Designing a minibinder for a LytTR family protein

An exposed helix that mixes oily and charged side chains poses a chemical problem: a binder has to cover the oily groups without leaving the charges cut off from both water and a partner. The target here, a LytTR family transcriptional regulator DNA-binding domain-containing protein from Lactococcus, presents such a helix beside a set of strands and loops.

The target sequence: MASDADTEVREMIKKVLLYCFTNELNIVEISGYPISIDSLLYIEADKTHRNYLRAITKGNECLVRGTISDVKKKIPNLLALGRGLLVDTNKIRRIEEDGLTLCFVQSLKKIKAPKVCKKELKELKKHSKRIK

The starting binder, a helical design of 93 residues: MSEFQKDVKEFLDEVRAEIIKKIKKKRPQISEKDLDNFLENNGFRKLFKEEGKNPDKMSAIEVLEQIASLIESGILPATEEIKKEMLELLKKQ

A model of the two together, with the target as the first chain:
Amino acid sequence: MASDADTEVREMIKKVLLYCFTNELNIVEISGYPISIDSLLYIEADKTHRNYLRAITKGNECLVRGTISDVKKKIPNLLALGRGLLVDTNKIRRIEEDGLTLCFVQSLKKIKAPKVCKKELKELKKHSKRIK
Amino acid sequence: MSEFQKDVKEFLDEVRAEIIKKIKKKRPQISEKDLDNFLENNGFRKLFKEEGKNPDKMSAIEVLEQIASLIESGILPATEEIKKEMLELLKKQ
């Protein structure tokens, strides 16, 4: 048994959620696998499987077929750190004292960049008011 | 005895299923299994959980109020028309 008011509320919930999650989702497909750009933290080359990538998001990790070059073309805003790592710098919260370990917003996940990136990460931190 | 109205959880499951159908129509190469997993990690239930809320245990009006809060904070997008309609409906409650 439902009131007319409750029915209107449920119809509004449905309308808004369909709008938010079908028209405004920022999805990129890598070899047919959907990845949310909004939740993506970093992508790294899988050390065991050639031409496979580990896509690390706030909520999960997935293994997808592809190359760093392919992903960089599809998501050009990702920062390349060395040859096997792409990072969304908008998601970096802090760089640890070693100058290489990246901590992310709203996540306990961390990734250590290659040593050769230390100068680049120092410049990134210097020019950002948000990254601590 | 009249038919019981489906609970909020069951209603939200149906909305989620419709979201999957609409995304699949736009992106037919993505399997339903991959979309299901994608929404488990990126859907509205995940966003509620990140705000400390479980929409399956909330009333419909409480769910709508939380959606409005997420829109106001910029976490969820909405057109101005949707914002107006939603706020007018919330005032009636």

All structures and binding effects described here are computed, and only experiments could confirm them. Each variant is compared with the parent sequence, meaning the best design so far.

A60L/L76A ranks far worse than the starting design. Binder Ala60, in helix 4, only grazes target Asp6, Val9, Arg10 and Ile13, while binder Leu76, in a loop, lies against target Cys20 and Phe21. The variant cannot be placed reliably on the target. Leucine may crowd the first site, or alanine may leave the second uncovered, but the pair does not separate these effects.

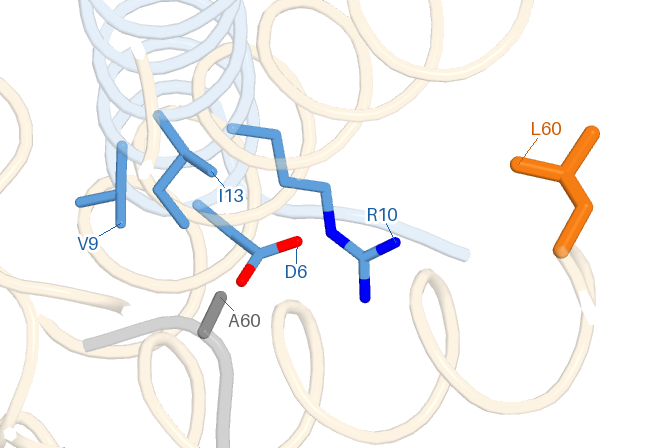
A60L laid onto the parent's pose, with the old side chain gray, the new one orange, and target Asp6, Val9, Arg10 and Ile13 blue. The close-ups each come from a single predicted structure, whose polar contacts are dashed; the text follows the consensus of the predictions, so the two can differ.

With F4Y/L89M, predicted binding is essentially unchanged. Binder Phe4 just brushes target Met1, and tyrosine finds no lasting contact. In helix 5, binder Met89 meets target Glu8, Val9 and Met12 as leucine does, so one nonpolar side chain seems able to stand in for another. Neither replacement is kept.

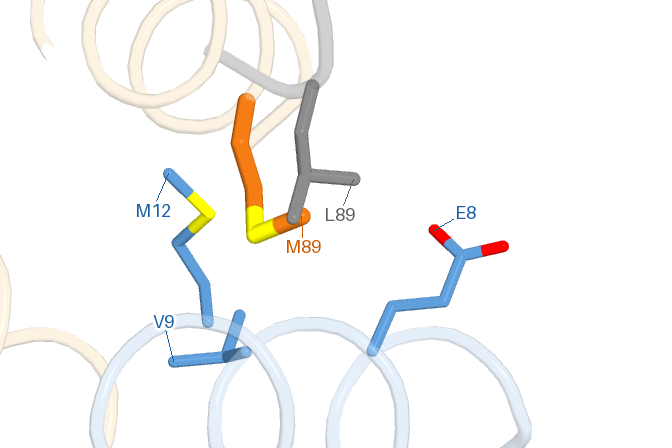
L89M beside target Glu8, Val9 and Met12.

F11K/I71M brings a large predicted loss. In the parent sequence, Phe11 of helix 1 rests on target Arg10 and Ile13, and Ile71 of helix 4 scarcely reaches target Val16. No dependable bound arrangement emerges for the variant. Lysine would put a positive charge beside the target's arginine, a plausible penalty, although the methionine could also disturb the binder's own packing.

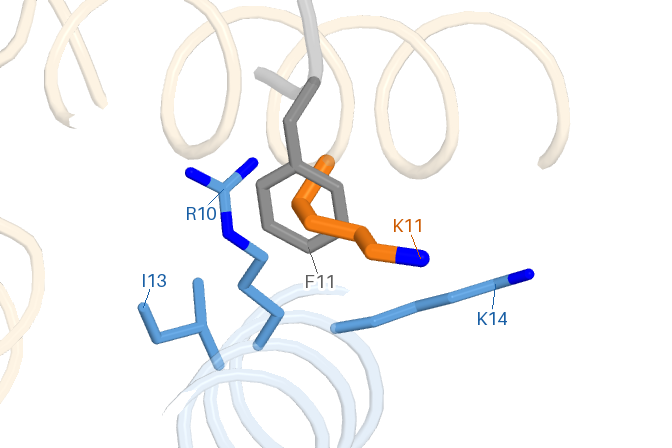
F11K laid onto the parent's pose, with target Arg10, Ile13 and Lys14.

F44L/I71R also ranks far lower. Binder Phe44, in helix 3, covers target Leu17 and Phe21, a hydrophobic patch suited to a broad ring. Leucine offers less surface, and arginine at binder position 71 brings a charge near target Val16. Either could be costly, but the modelled complex is too uncertain to show new contacts.

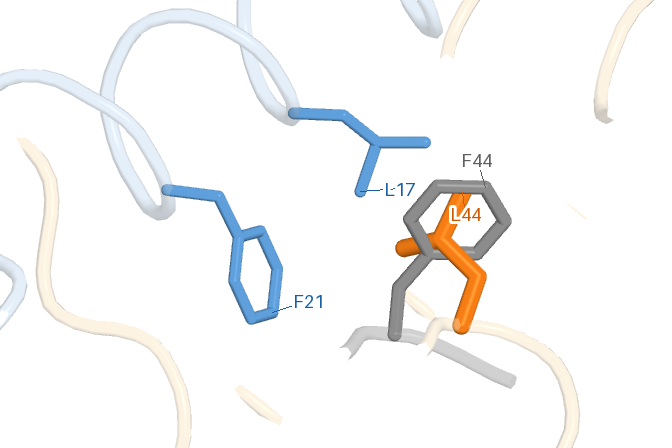
F44L laid onto the parent's pose, with target Leu17 and Phe21.

L64V ranks about level with the parent sequence. Binder Leu64, in helix 4, spans target Val9, Met12 and Ile13, whereas the shorter valine reaches only Ile13. Elsewhere, binder Met86 gains contact with target Val16, and binder Glu85 loses contact with target Met12. This stretch appears able to adjust to a smaller hydrophobic residue, but with no gain, leucine stays.

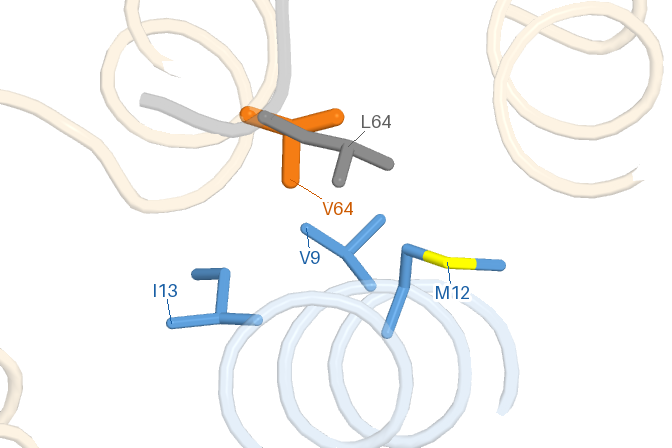
L64V with target Val9, Met12 and Ile13.

T79D makes no appreciable difference to predicted binding. Binder Thr79 sits in a loop against target Tyr19, and aspartate keeps only a glancing contact with that ring. The threonine contact therefore seems to contribute little. The parent sequence is retained.

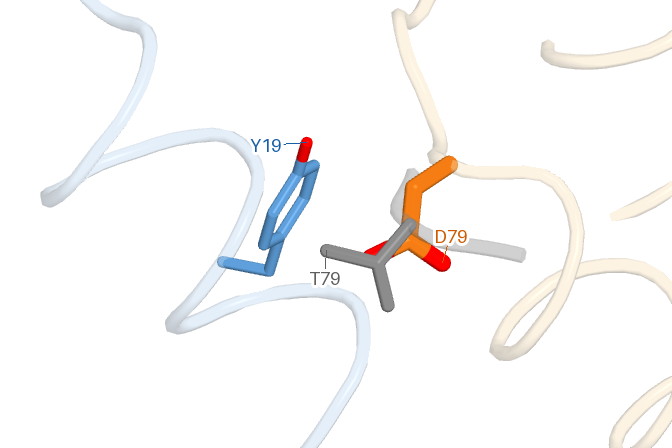
T79D next to target Tyr19.

For P77A/T79V, predicted binding is greatly reduced. Binder Pro77 nestles against target Cys20 and Glu24, in the loop that also brings Thr79 to target Tyr19. The variant has no trustworthy docked position. Proline restricts the backbone and may hold this loop in shape. Since position 79 tolerates aspartate, losing the proline is the likelier cause, though valine is not tested alone.

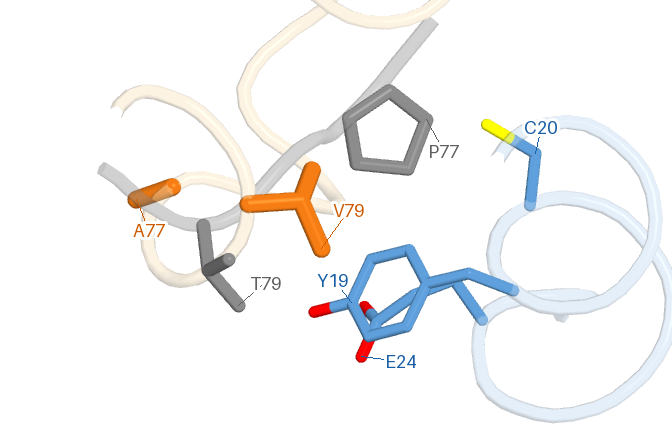
P77A/T79V laid onto the parent's pose, with target Tyr19, Cys20 and Glu24.

E18D/M86E ranks far worse. Binder Glu18, in helix 1, forms a salt bridge with target Lys14 and touches target Leu18, while binder Met86, in helix 5, lies on target Met12. The variant's placement is uncertain, so any explanation rests on chemistry. Aspartate is a carbon shorter and may reach the lysine poorly, and glutamate at position 86 would put a charge against a nonpolar surface.

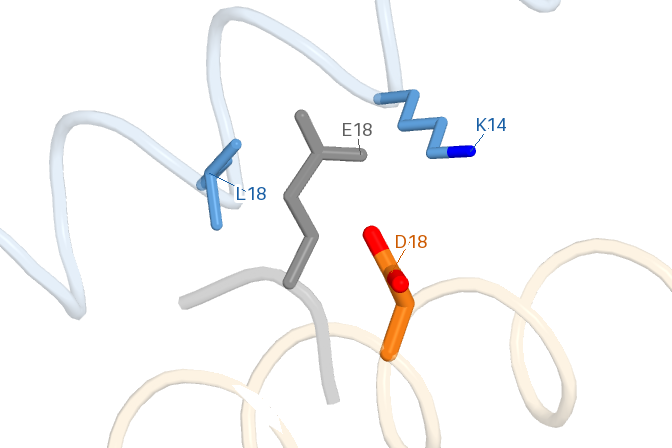
E18D with target Lys14 and Leu18.

K22N ranks better and becomes the parent sequence. Binder Lys22, in helix 1, stretches along target Leu18 and Thr22, and asparagine retains only the Thr22 contact. The contacts do not explain the gain. One possibility is that a compact, neutral side chain is easier to accommodate here than a long, charged one.

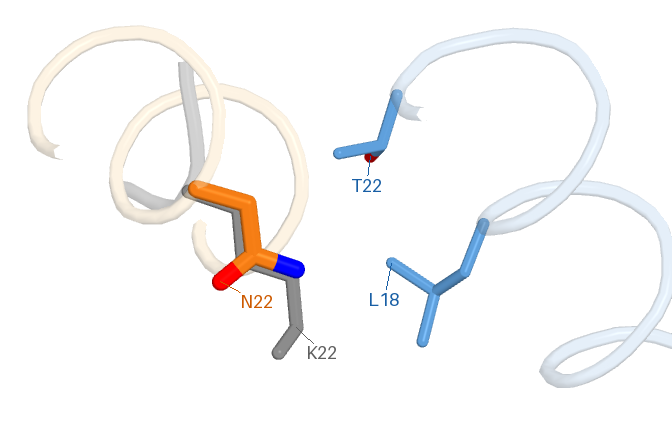
K22N beside target Leu18 and Thr22.

N37I, made on this new parent, gives a predicted loss. Binder Asn37, in helix 2, forms a hydrogen bond to target Tyr33. The isoleucine side chain cannot make that bond and establishes no steady contact in its place. As this is a lone replacement, it suggests that the polar contact is useful and that extra hydrophobic bulk does not make up for it.

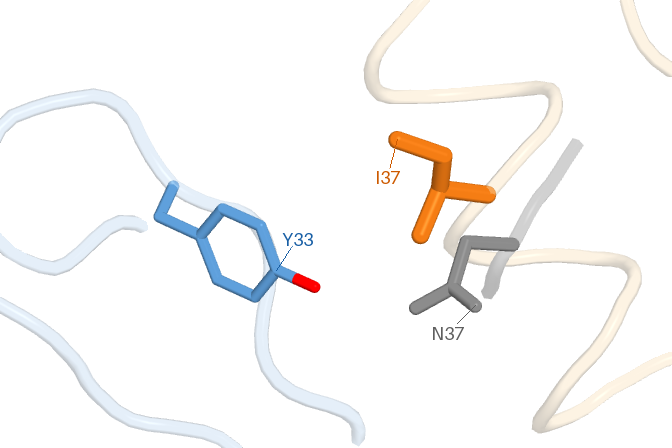
N37I near target Tyr33.

N22Y/A60L ranks lower. Binder Tyr22 touches target Thr22, as asparagine does, and binder Leu60 now presses on target Arg10 and Ile13. Binder Ile23 and Ile61 pick up target Leu25 and Val9 respectively, while binder Glu18 loses target Leu18. Added contact evidently need not mean a better fit. Both variants containing A60L fare poorly, which hints at limited room there, but each carries another replacement that could be responsible.

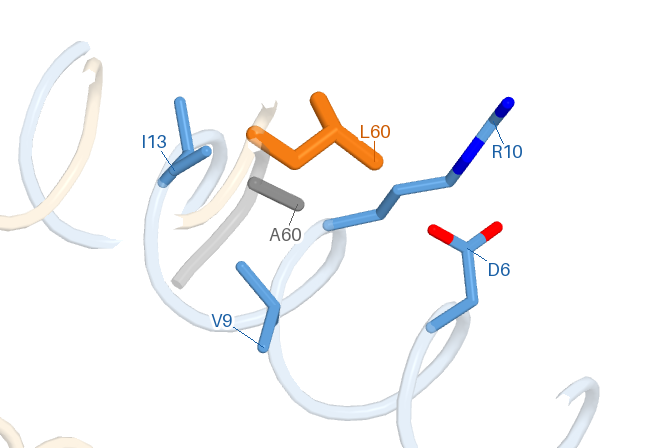
A60L with target Asp6, Val9, Arg10 and Ile13.

F11E leaves predicted binding about the same and is not carried forward. Where the binder's ring lies on target Arg10 and Ile13, glutamate lies along target Arg10 and Lys14 and forms a salt bridge with the arginine. Target Lys14 switches its salt bridge from binder Glu18 to binder Glu14. Binder Val8 and Ala60 also gain contact with target Arg10 and Val9 respectively, and binder Glu85 slips off target Met12. Charge pairing may offset the lost hydrophobic contact, which would fit the poor showing of the variant with lysine here.

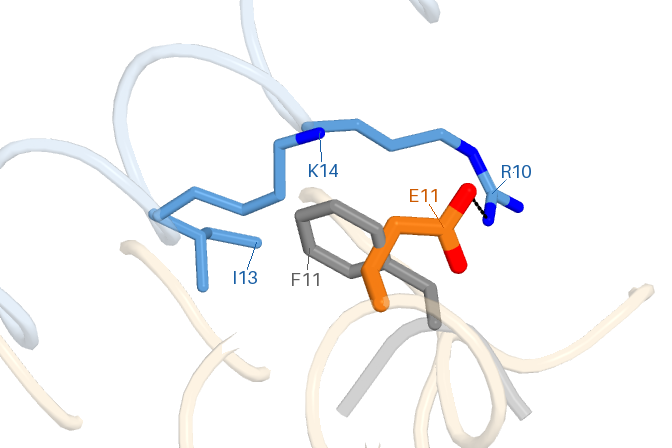
F11E with target Arg10, Ile13 and Lys14.

I23Y/L64M produces a large predicted loss. Binder Ile23, in helix 1, only skims target Phe21, Leu25 and Ile27. Tyrosine there makes a hydrogen bond to the backbone of target Phe21 and leans on that residue, Thr22 and Ile27. Nearby, however, target Glu29 loses its salt bridge with binder Arg27 and its contact with binder Ile30, and binder Asp34 parts from target Tyr33. Binder Met64 keeps leucine's partners, and binder Met86 gains target Val16. Suspicion thus falls on the bulky tyrosine, which may wedge the binder away from the target's strands, although it is not tested separately.

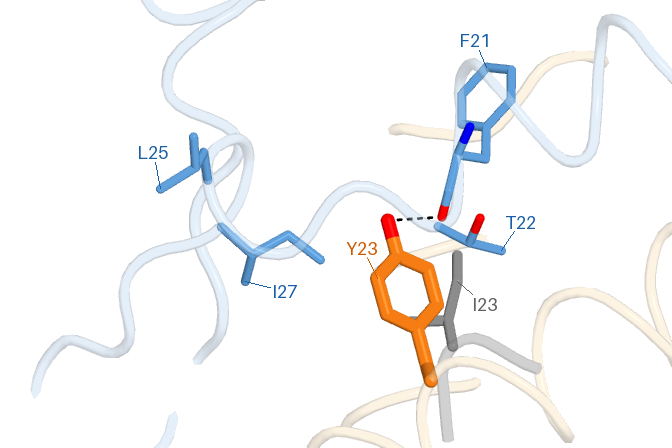
I23Y among target Phe21, Thr22, Leu25 and Ile27.

F44Q/E85D ranks far below the parent sequence. Glutamine at binder position 44 gives up target Leu17 and hardly reaches target Phe21. Binder Asp85, in helix 5, preserves the salt bridge to target Lys15 but loses target Met12. Binder Ile19 gains target Leu17, yet binder Ile30, Asp34 and Phe38 lose target Glu29, Tyr33 and Ile35 respectively. A polar amide is probably a poor cover for the hydrophobic patch, though the shortened acid may share the blame.

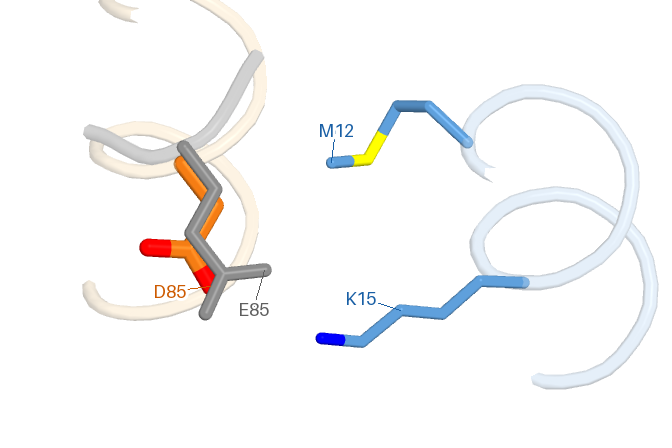
E85D with target Met12 and Lys15, the parent binder laid onto the variant's pose.

With D7Y, the ranking holds roughly steady. Binder Asp7, early in helix 1, has only marginal contact with target Arg10. Tyrosine settles against target Ala2 and Arg10, and binder Phe11 adds a contact with target Lys14. These additions may be too peripheral to matter, and the replacement is not kept.

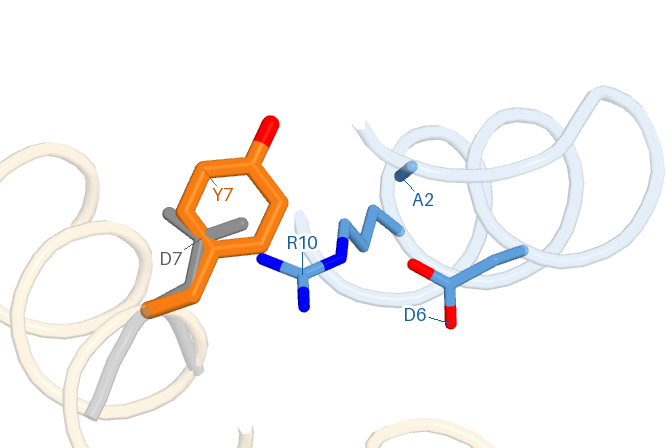
D7Y with target Ala2, Asp6 and Arg10.

F44H reduces predicted binding. Histidine still meets target Leu17 and Phe21, and binder Ile19 gains target Leu17, so the list of partners alone does not account for the loss. The likely difference is chemical: histidine's smaller ring has nitrogens that prefer water or hydrogen-bond partners to an oily surface. This variant isolates position 44 and agrees with the losses seen in the pairs containing leucine or glutamine there.

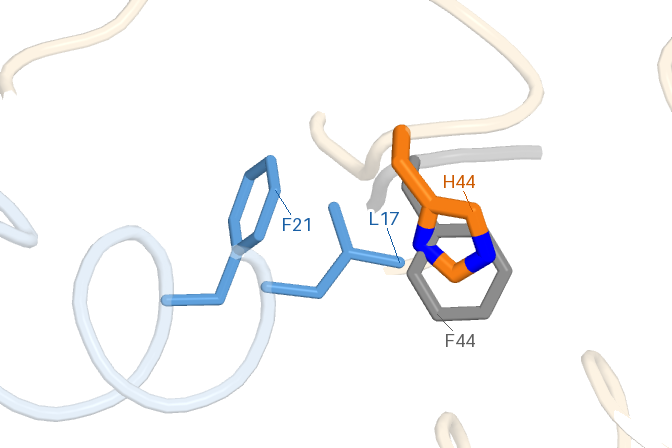
F44H against target Leu17 and Phe21.

L64F yields neither a clear predicted gain nor a loss. The ring meets target Val9, Met12 and Ile13, just as leucine does, and binder Met86 again picks up target Val16. Together with the valine result, this suggests that binder position 64 accepts hydrophobic side chains of quite different sizes. Leucine remains in the parent sequence.

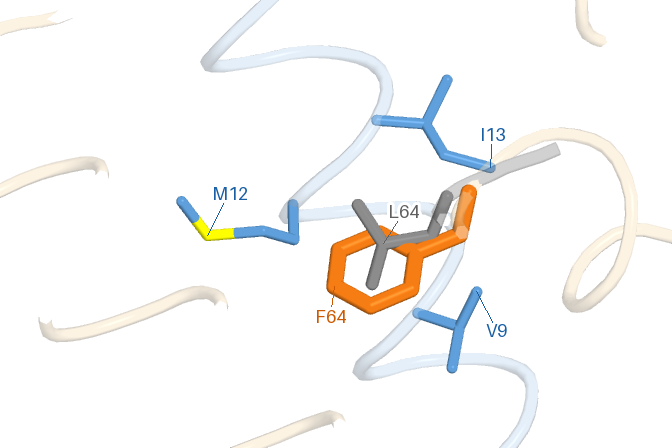
L64F with target Val9, Met12 and Ile13.

N41Y/L47R improves predicted binding, and both replacements are kept. Binder Asn41, in helix 2, touches target Asn60, and tyrosine extends across Gly59 as well in that target loop. In helix 3, binder Arg47 lies against target Phe21 as leucine does. A flat ring can sit close to glycine, which has no side chain, while arginine can offer an aromatic partner its hydrocarbon stem or its positive charge. Either replacement, or both, could supply the gain.

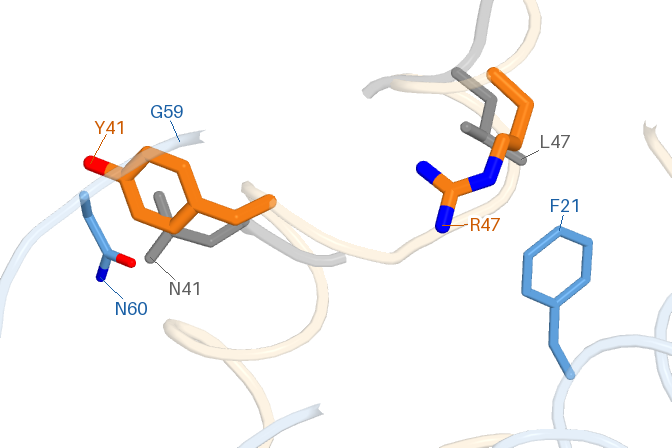
N41Y/L47R with target Phe21, Gly59 and Asn60.

The best design overall carries K22N/N41Y/L47R. It ranks far better than the starting design, and its interface is predicted with confidence.

Its sequence: MSEFQKDVKEFLDEVRAEIIKNIKKKRPQISEKDLDNFLEYNGFRKRFKEEGKNPDKMSAIEVLEQIASLIESGILPATEEIKKEMLELLKKQ

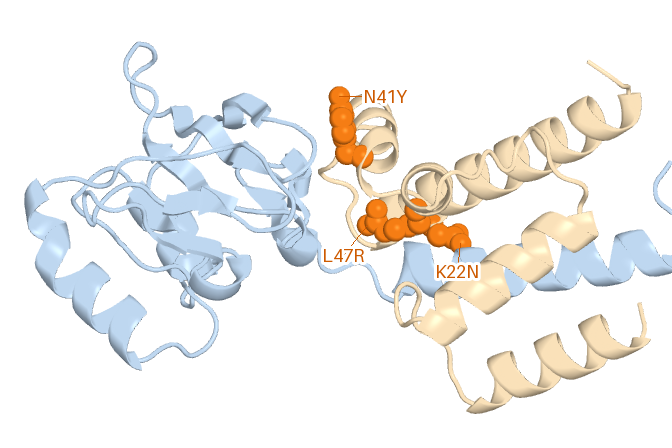
The whole final complex, with the target pale blue, the binder pale orange and the side chains of K22N/N41Y/L47R as orange spheres.

The predictions favor a binder that covers the nonpolar face of the target helix while staying close to the neighboring strands. The clearest preference is for phenylalanine at binder position 44, over target Leu17 and Phe21. Binder Val63, Leu64, Ile67, Ile82, Met86 and Leu89 continue the hydrophobic cover, with latitude in size at 64 and room for methionine at 89. Binder Leu76 and Pro77, around target Cys20, appear worth preserving, as does Met86, although that evidence comes from paired replacements.

Around this core, the predictions favor a hydrogen-bonding asparagine at binder position 37 for target Tyr33, asparagine over lysine at 22, and tyrosine at 41 together with arginine at 47. The best model pairs binder Glu18, Arg27 and Glu85 with target Lys14, Glu29 and Lys15 respectively, and binder position 11 accepts either phenylalanine or glutamate beside target Arg10. The predictions argue against polar residues at binder position 44 and isoleucine at 37. Less certainly, they discourage positive charge at 11, negative charge at 86, replacing Ile71, and extra bulk at 23 or 60, where new local contacts come with a lower ranking overall.